User: What surface does this nanobody cover on its target, a DUF6968 domain-containing protein from Blastococcus saxobsidens?

Target sequence: MTMVQQLGQVVAERRLEAVAADGTRTPVTVLIGAPVPDPAGGGDWFCPHRVDGLGEDSAGGAFGVDSLQALLLSVHALRLGLDQRAEEASVRLEWLGLPDTGLTVPPPFLGLRPRG

Starting nanobody: QVQLVESGGGLVQAGDSLRLSCAASGRTFSSYAMGWFRQALGKEREFVAVILWSGGFTYYTDSVKGRFTISRDNAKNTVYLQMNSLKPEDTAVYYCARIDSPVVPNLNAEDYYDYWGQGTQVTVSS

This is the structural model for those sequences.
Amino acid sequence: MTMVQQLGQVVAERRLEAVAADGTRTPVTVLIGAPVPDPAGGGDWFCPHRVDGLGEDSAGGAFGVDSLQALLLSVHALRLGLDQRAEEASVRLEWLGLPDTGLTVPPPFLGLRPRG
Amino acid sequence: QVQLVESGGGLVQAGDSLRLSCAASGRTFSSYAMGWFRQALGKEREFVAVILWSGGFTYYTDSVKGRFTISRDNAKNTVYLQMNSLKPEDTAVYYCARIDSPVVPNLNAEDYYDYWGQGTQVTVSS
Repeated sequence: MTMVQQLGQVVAERRLEAVAADGTRTPVTVLIGAPVPDPAGGGDWFCPHRVDGLGEDSAGGAFGVDSLQALLLSVHALRLGLDQRAEEASVRLEWLGLPDTGLTVPPPFLGLRPRG
Repeated sequence: QVQLVESGGGLVQAGDSLRLSCAASGRTFSSYAMGWFRQALGKEREFVAVILWSGGFTYYTDSVKGRFTISRDNAKNTVYLQMNSLKPEDTAVYYCARIDSPVVPNLNAEDYYDYWGQGTQVTVSS
């Protein structure tokens, strides 16, 4: 309830696991809300996000000159915040069992998982 | 230079209401966000509420939801915190803070707030 109440319309979700040194796994949920207008002298947008289950549940986001920029920057902000909080909590974040959150844009030359 | 000045603190009884104000002075008011933090004696400063420039999005810590309302008057460069149904555990120095960066990974974290006021004391008697 709290996640949805203060995020508006949820447009994307990712479920991660926080893995402690002793192997304990706890769920972490990431939500991205729809960008909303926040004009300040020229039509700025804000894209909110939430991170639940990695320490204190929190909200964040990013501003952009249009809704797409706000969305892309909010994903970037998510990655920065997750990396910092995982380090502070001494856990590794996994997505689909891999030690990677998958929040990066793939390199231009990569078939995303080259074989050996 | 940017200055943030809080006012409206005081001594009240449990159940009372109080409205805090935060006036920005100096250079042009930032367009991103403003918020409130509080620090009780012997504790770390904690996030209370934040509002974006246009007022289209607000976010509150769980312990104040439904009781506190953040608002703003951009013509006066002022942000308000209406505090209703006050409890003794709301006793703290309340700080106004401003975000001047467009990328904010964690609105709860004070490290993402660039400017701070000097605080105003709120004391709630039982």

Reply: It covers a patch of target strands carrying Phe46, Pro48 and Ser58 through Phe63, bordered by a loop around Asp38 and a helix bearing Ala77. The binder's CDR2 loop meets the phenylalanines and Asp38, while CDR3 runs along the Ser58 strand and reaches the helix. Numbering is sequential along each chain, not an antibody scheme. All structures and binding outcomes here are computed predictions, not measurements.

User: What does L52R do in the first trial?

Reply: Binder Leu52, in CDR2, rests against target Phe46 and Phe63. With arginine, the design is predicted to bind far more weakly, and no reliable pose emerges. A long, charged side chain probably suits this aromatic patch poorly. The start remains the best design so far.

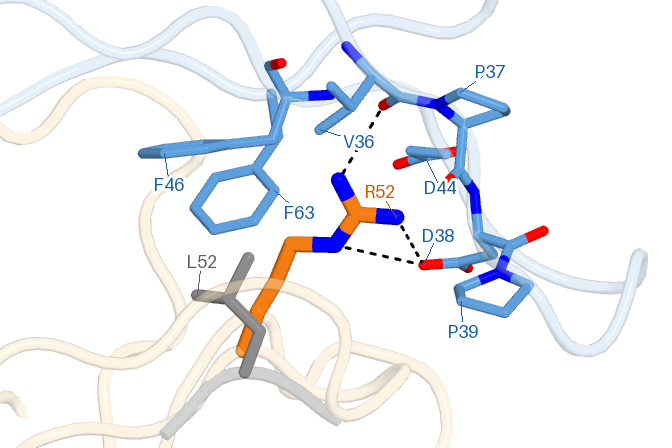
L52R is shown with the old side chain gray, the new one orange and target residues blue, including Asp38, Phe46 and Phe63. Only one of the repeated predictions is pictured each time, with dashes for its possible hydrogen bonds; some don't hold up in repeat predictions, and the text doesn't count them.

User: What about V104S, in CDR3?

Reply: Binder Val104 makes a backbone hydrogen bond with target Gly61. The modelled interaction gets much weaker. That bond survives, while binder Tyr59 trades its bond to target Arg50 for one to the target's Ser58 backbone. The contacts explain little, but a branched, nonpolar side chain may help hold the loop extended.

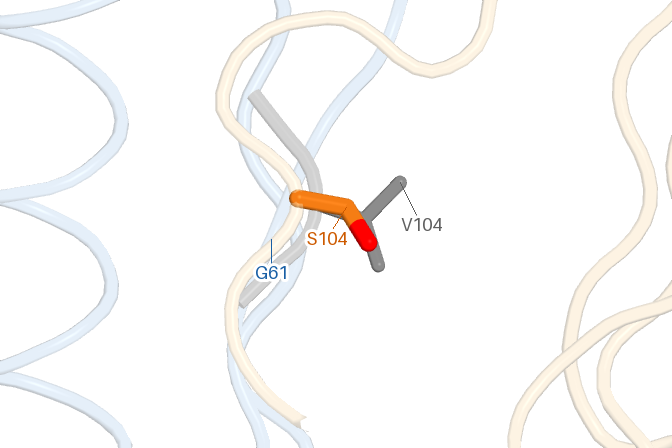
V104S is shown beside target Gly61.

User: And S31W with Y32F?

Reply: In CDR1, Ser31 has no lasting target contact, and Tyr32 leans on target Phe63. The variant is predicted to bind worse. Phe32 keeps that contact, but Trp31 finds no steady partner. The tryptophan may be unhelpful bulk, though its effect cannot be separated from losing the tyrosine hydroxyl.

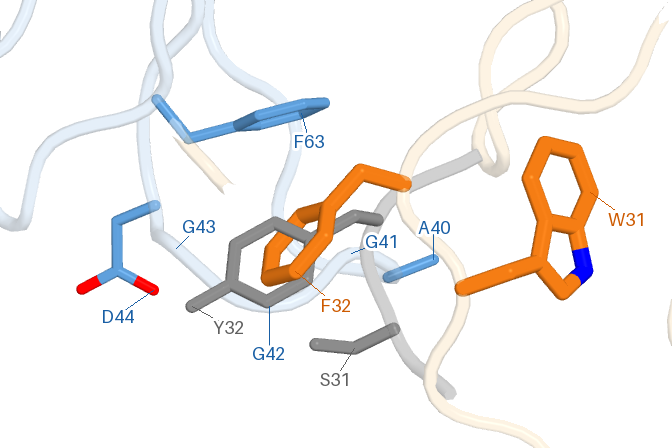
S31W and Y32F appear with target Ala40 through Asp44 and Phe63.

User: How do S54N and F57G fare together?

Reply: In CDR2, Ser54 hydrogen-bonds to target Asp38 and touches Pro39, while binder Phe57 lies against target Phe46 and Pro48. The modelled interaction gets weaker. The pose shifts, Asn54 touches Asp38 without bonding, and Gly57 has no steady contact. Losing either the aromatic packing or the hydrogen bonds could be responsible.

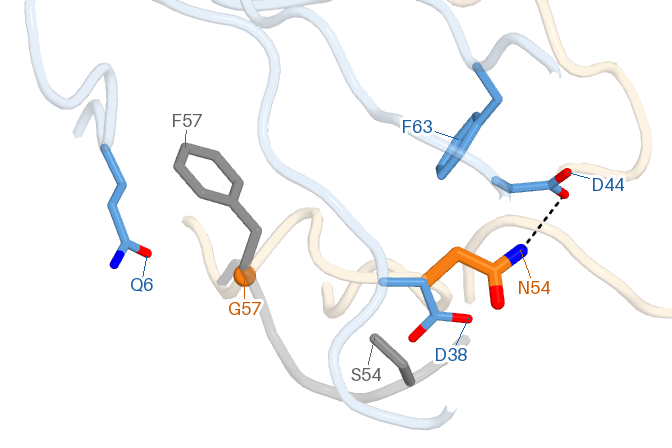
S54N and F57G are shown near target Gln6, Asp38, Asp44 and Phe63, with the old binder laid onto the new pose.

User: What happens with W53R?

Reply: Binder Trp53, in CDR2, only grazes target Asp38 and Ala40. This variant is predicted to bind more weakly. Arg53 gains a salt bridge to Asp38 and touches target Gly41, but binder Tyr59 loses its bond to target Arg50, and framework Tyr60 and Lys65 let go of target Gln6. Those losses may contribute, or the ring may help shape its own loop.

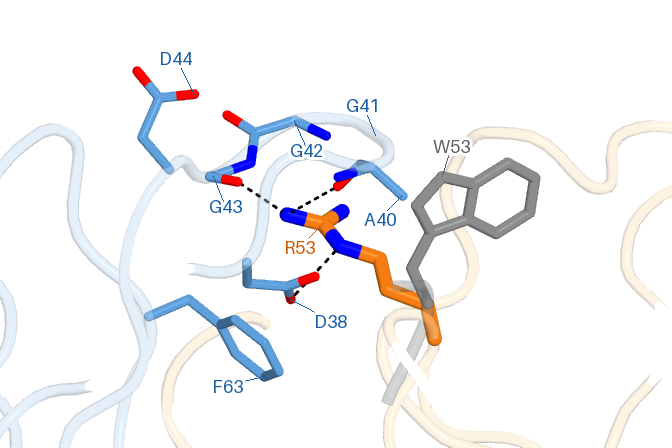
W53R is drawn with target Asp38, Ala40 through Asp44, and Phe63.

User: And V103F with P105V?

Reply: Both CDR3 residues sit against Ala77 on the target helix, and the Pro105 backbone bonds to target His49. The design is predicted to bind far worse, with no dependable pose. Phenylalanine may crowd the helix, or losing proline may loosen the loop; this trial cannot say which.

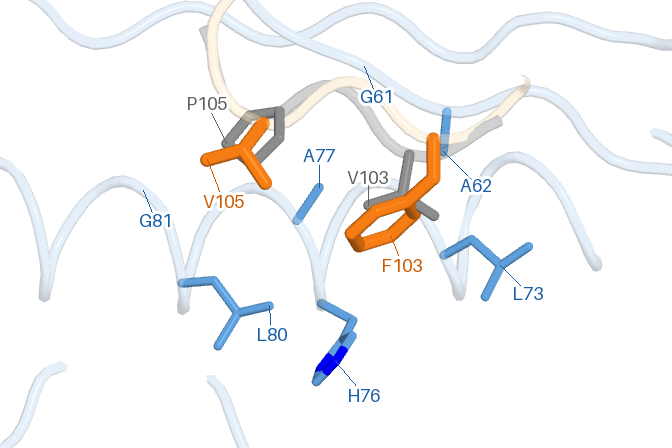
V103F and P105V appear with target residues including Gly61, Leu73, Ala77 and Leu80.

User: What does P105E do alone?

Reply: It replaces the same binder proline beside target His49 and Ala77. The modelled interaction gets much weaker, and the binder cannot be placed reliably. Both designs lacking this proline fare badly, suggesting that its compact, rigid ring matters. Glutamate also brings charge to a largely nonpolar spot.

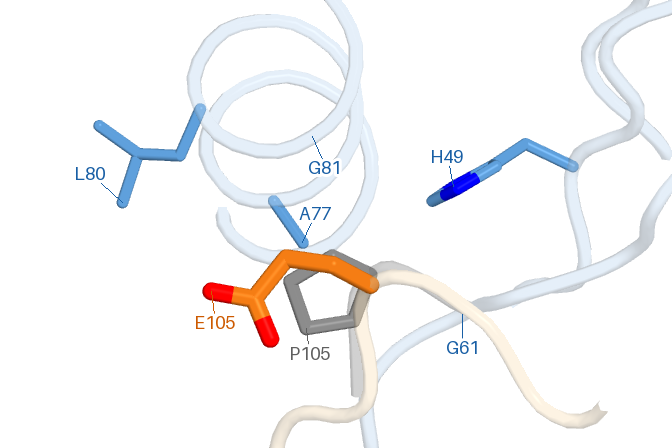
P105E is shown with target His49, Gly61, Ala77, Leu80 and Gly81.

User: How about G55L with N106P?

Reply: Gly55 in CDR2 has no steady partner, and Asn106 in CDR3 brushes target Ser58 through Gly60 and Arg85. The design is predicted to bind far more weakly. There is no trustworthy pose to inspect, but either change could distort a loop: glycine permits unusual turns, and proline restricts the backbone.

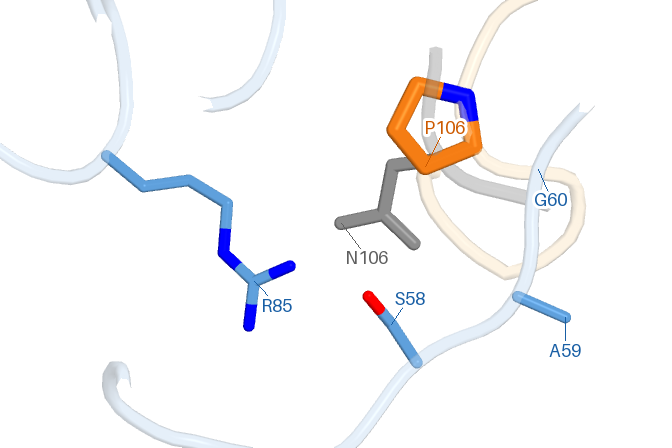
N106P is shown near target Ser58, Ala59, Gly60 and Arg85, with the variant laid onto the earlier design's pose.

User: What about L52Y?

Reply: This again replaces the binder leucine touching target Phe46 and Phe63. It is predicted to bind much worse, and the pose is uncertain. Tyrosine and arginine are both larger and more polar than leucine, so the site probably prefers a modest hydrophobic side chain.

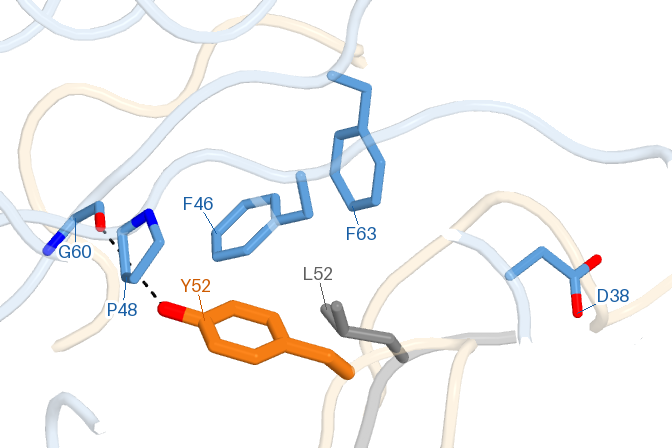
L52Y appears among target Asp38, Phe46, Pro48, Gly60 and Phe63.

User: What comes of Y32T with V104I?

Reply: Binder Tyr32 contacts target Phe63, and binder Val104 bonds to the backbone of target Gly61. Predicted binding is about unchanged, so the start stays the best design so far. Thr32 loses Phe63, but binder Ser31 picks it up, and Ile104 keeps the backbone bond. Isoleucine, branched and nonpolar like valine, may preserve what serine could not.

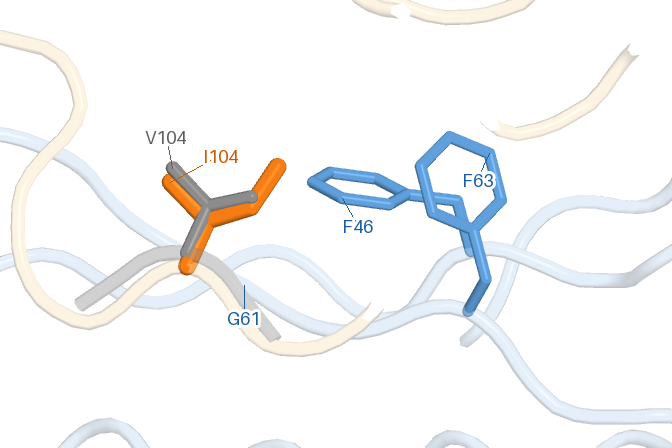
V104I is shown with target Phe46, Gly61 and Phe63.

User: And Y59R?

Reply: Binder Tyr59, in CDR2, touches target Gln6 and Ala59 and hydrogen-bonds to target Arg50. The modelled interaction becomes far weaker. Arg59 keeps only the Ala59 contact, the pose shifts, and binder Phe57 leaves target Pro48. Repulsion from the positive Arg50 is a plausible cause.

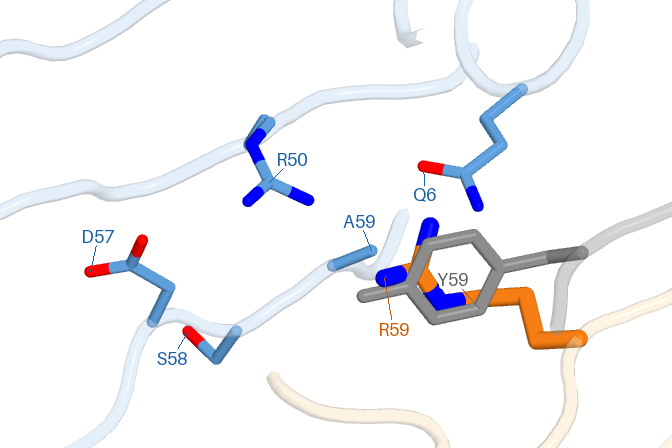
Y59R is drawn with target Gln6, Arg50, Asp57, Ser58 and Ala59.

User: What if W53R comes with S31A?

Reply: Binder Ser31 has no regular partner, and Trp53 sits lightly against target Asp38 and Ala40. This combination is predicted to bind worse. Ala31 skims target Gly41 and Gly42, while Arg53 meets Ala40 and Gly41 with no salt bridge. Nothing is lost elsewhere this time, which suggests that the tryptophan matters more than its sparse contacts imply.

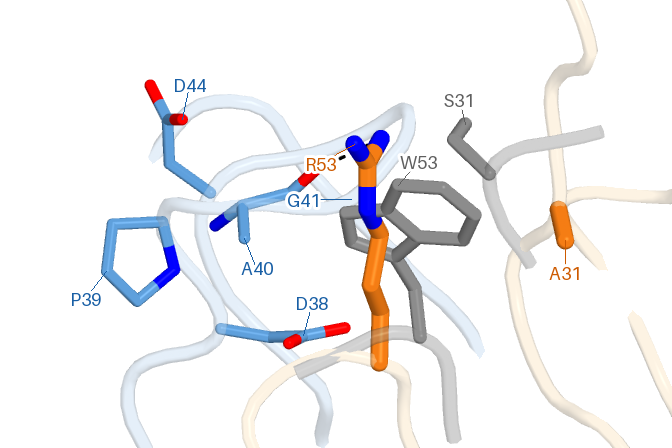
S31A and W53R appear with target Asp38 through Gly41 and Asp44.

User: How do G56S and L107F fare?

Reply: Gly56 in CDR2 makes no lasting contact. Leu107 in CDR3 lies against target Ala59 and Gly60 and shares a backbone hydrogen bond with Ala59. The variant is predicted to bind more tightly and becomes the best design so far, carrying both changes forward. Ser56 hydrogen-bonds to target Asp38, and Phe107 keeps the leucine's contacts while reaching target Phe46. Either the new bond or the added aromatic packing could explain the gain, which comes even though binder Tyr59 loses its bond to target Arg50.

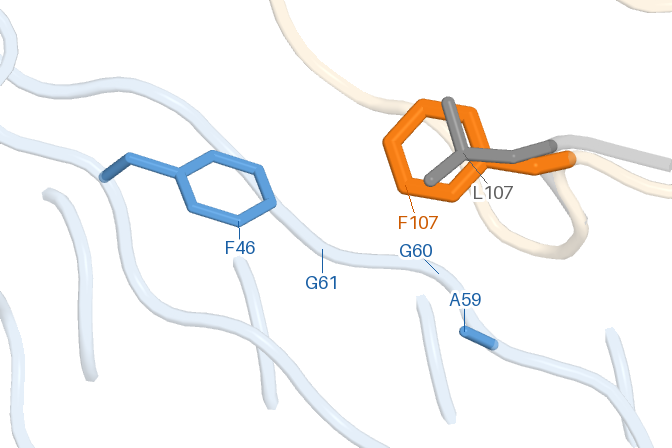
L107F is shown with target Phe46, Ala59, Gly60 and Gly61.

User: From that design, what do Y32G and S56E do?

Reply: Binder Tyr32 rests on target Phe63, and binder Ser56 bonds to target Asp38. The modelled interaction gets weaker. Gly32 hardly reaches Phe63, and the new glutamate loses the bond, merely brushing target Val36 and Pro37. An acid near Asp38 may be repelled, but the lost packing at position 32 could also be responsible.

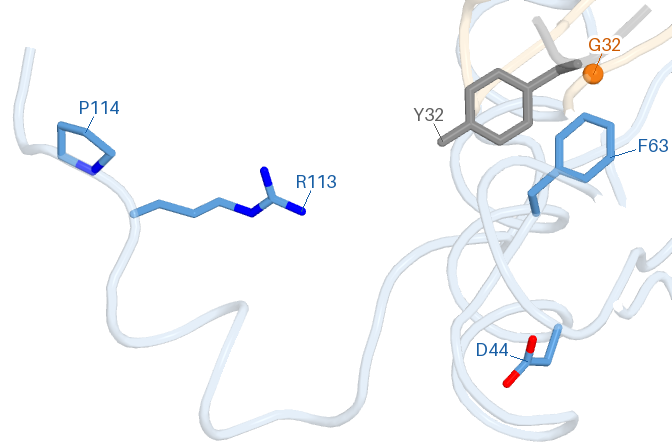
Y32G is drawn with target Asp44, Phe63, Arg113 and Pro114.

User: And Y32K?

Reply: It replaces the same CDR1 tyrosine against target Phe63. With lysine, the design is predicted to bind better, making it the best design so far. Lys32 still touches Phe63, presumably through its hydrocarbon stem, so the contacts do not explain the gain. Attraction to the nearby target Asp44 is possible, though no salt bridge appears.

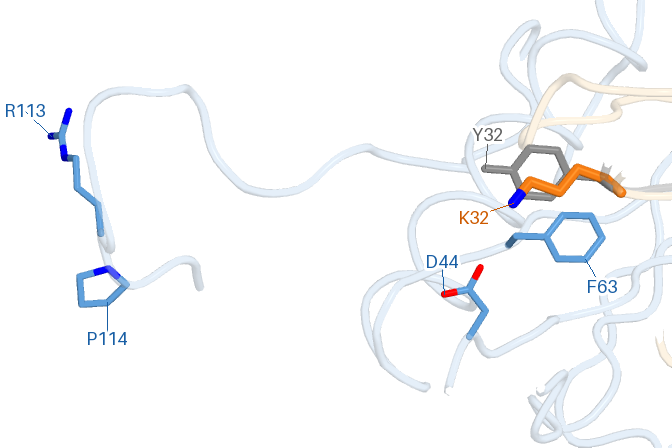
Y32K is shown near target Asp44, Phe63, Arg113 and Pro114.

User: What happens with K32G?

Reply: This removes the binder lysine lying against target Phe63. The result is predicted to bind more weakly, so the lysine stays. Gly32 only grazes target Gly41 and Phe63. Glycine offers neither packing surface nor charge, and it may also leave CDR1 more flexible.

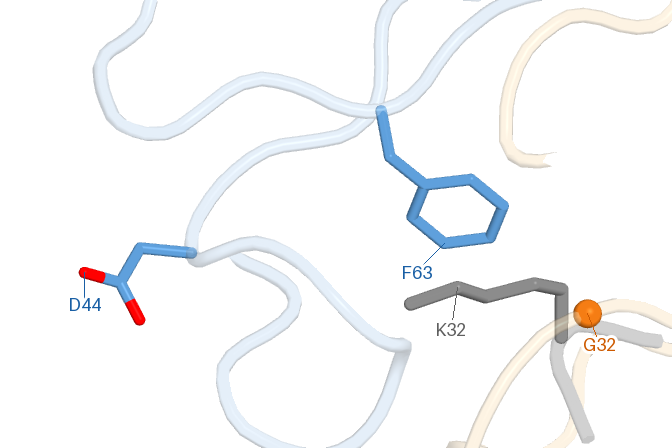
K32G appears beside target Asp44 and Phe63.

User: How about S56L?

Reply: Binder Ser56 hydrogen-bonds to target Asp38. With leucine there, the modelled interaction gets weaker. Leu56 touches target Val36 and Pro39 instead, and binder Asn108 loses its bond to target Glu56. The nonpolar contacts apparently do not repay the lost bonds, and together with the glutamate variant this suggests a preference for a small hydrogen-bond donor.

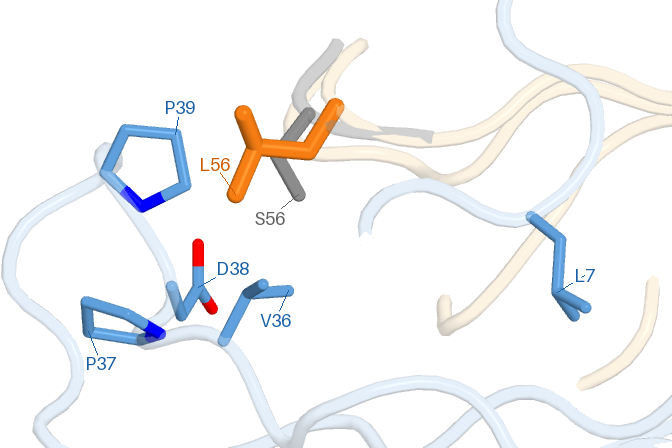
S56L is drawn with target Leu7 and Val36 through Pro39.

User: And S54G with P102A?

Reply: Binder Ser54 bonds to target Asp38 and touches Asp38 through Ala40. Pro102, in CDR3, leans on target Phe63 and shares a backbone hydrogen bond with it. Predicted binding is about the same, and neither change is kept. Ala102 retains the backbone bond, while binder Gly54, Gly55 and Ser56 all bond to Asp38 through their backbones, perhaps making up for the missing hydroxyl.

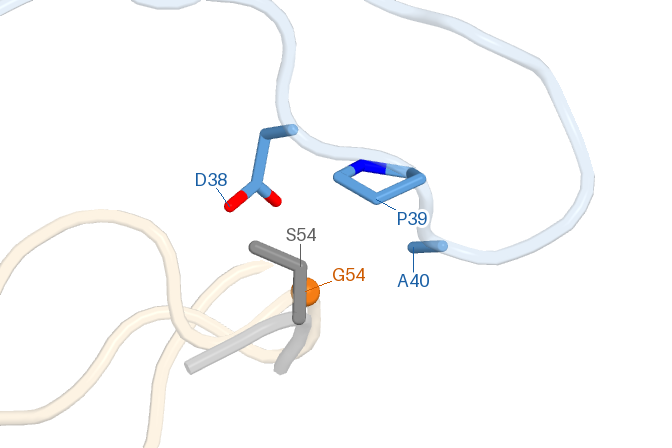
S54G is shown with target Asp38, Pro39 and Ala40.

User: Which design is best overall?

Reply: It is the one carrying Y32K, G56S and L107F. It is predicted to bind far more tightly than the start, and its interface is modelled with confidence.

Final nanobody: QVQLVESGGGLVQAGDSLRLSCAASGRTFSSKAMGWFRQALGKEREFVAVILWSGSFTYYTDSVKGRFTISRDNAKNTVYLQMNSLKPEDTAVYYCARIDSPVVPNFNAEDYYDYWGQGTQVTVSS

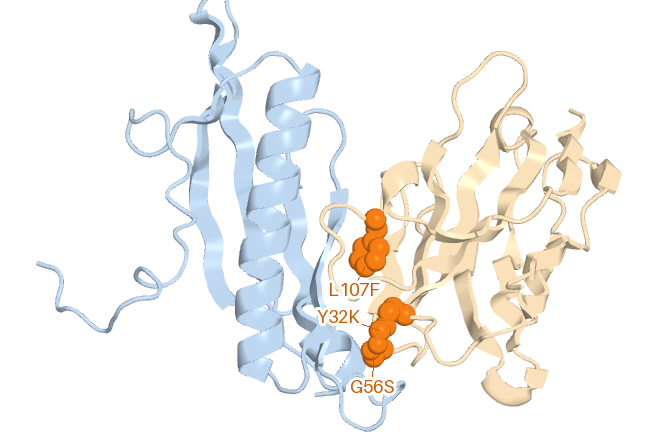
The whole final complex is shown with the target pale blue, the binder pale orange and the side chains from Y32K, G56S and L107F as orange spheres.

User: What does this target want from a binder?

Reply: The predictions favor nonpolar cover for target Phe46 and Phe63, with leucine at binder position 52, phenylalanines at 57 and 107, and lysine at 32. Target Asp38 is best met by small residues at binder positions 54 and 56 that donate hydrogen bonds, although serine at 56 and phenylalanine at 107 arrive together and their shares of the gain are unknown. Tryptophan at 53 and tyrosine at 59 both fare better than arginine.

In CDR3, the predictions favor backbone bonds from positions 102, 104 and 107 to target Phe63, Gly61 and Ala59, with a branched nonpolar residue at 104 and proline at 105 against the helix. They disfavor large polar side chains at 52, serine at 104, glutamate at 105, leucine at 56, glycine at 32, and positive charge at 59, beside target Arg50.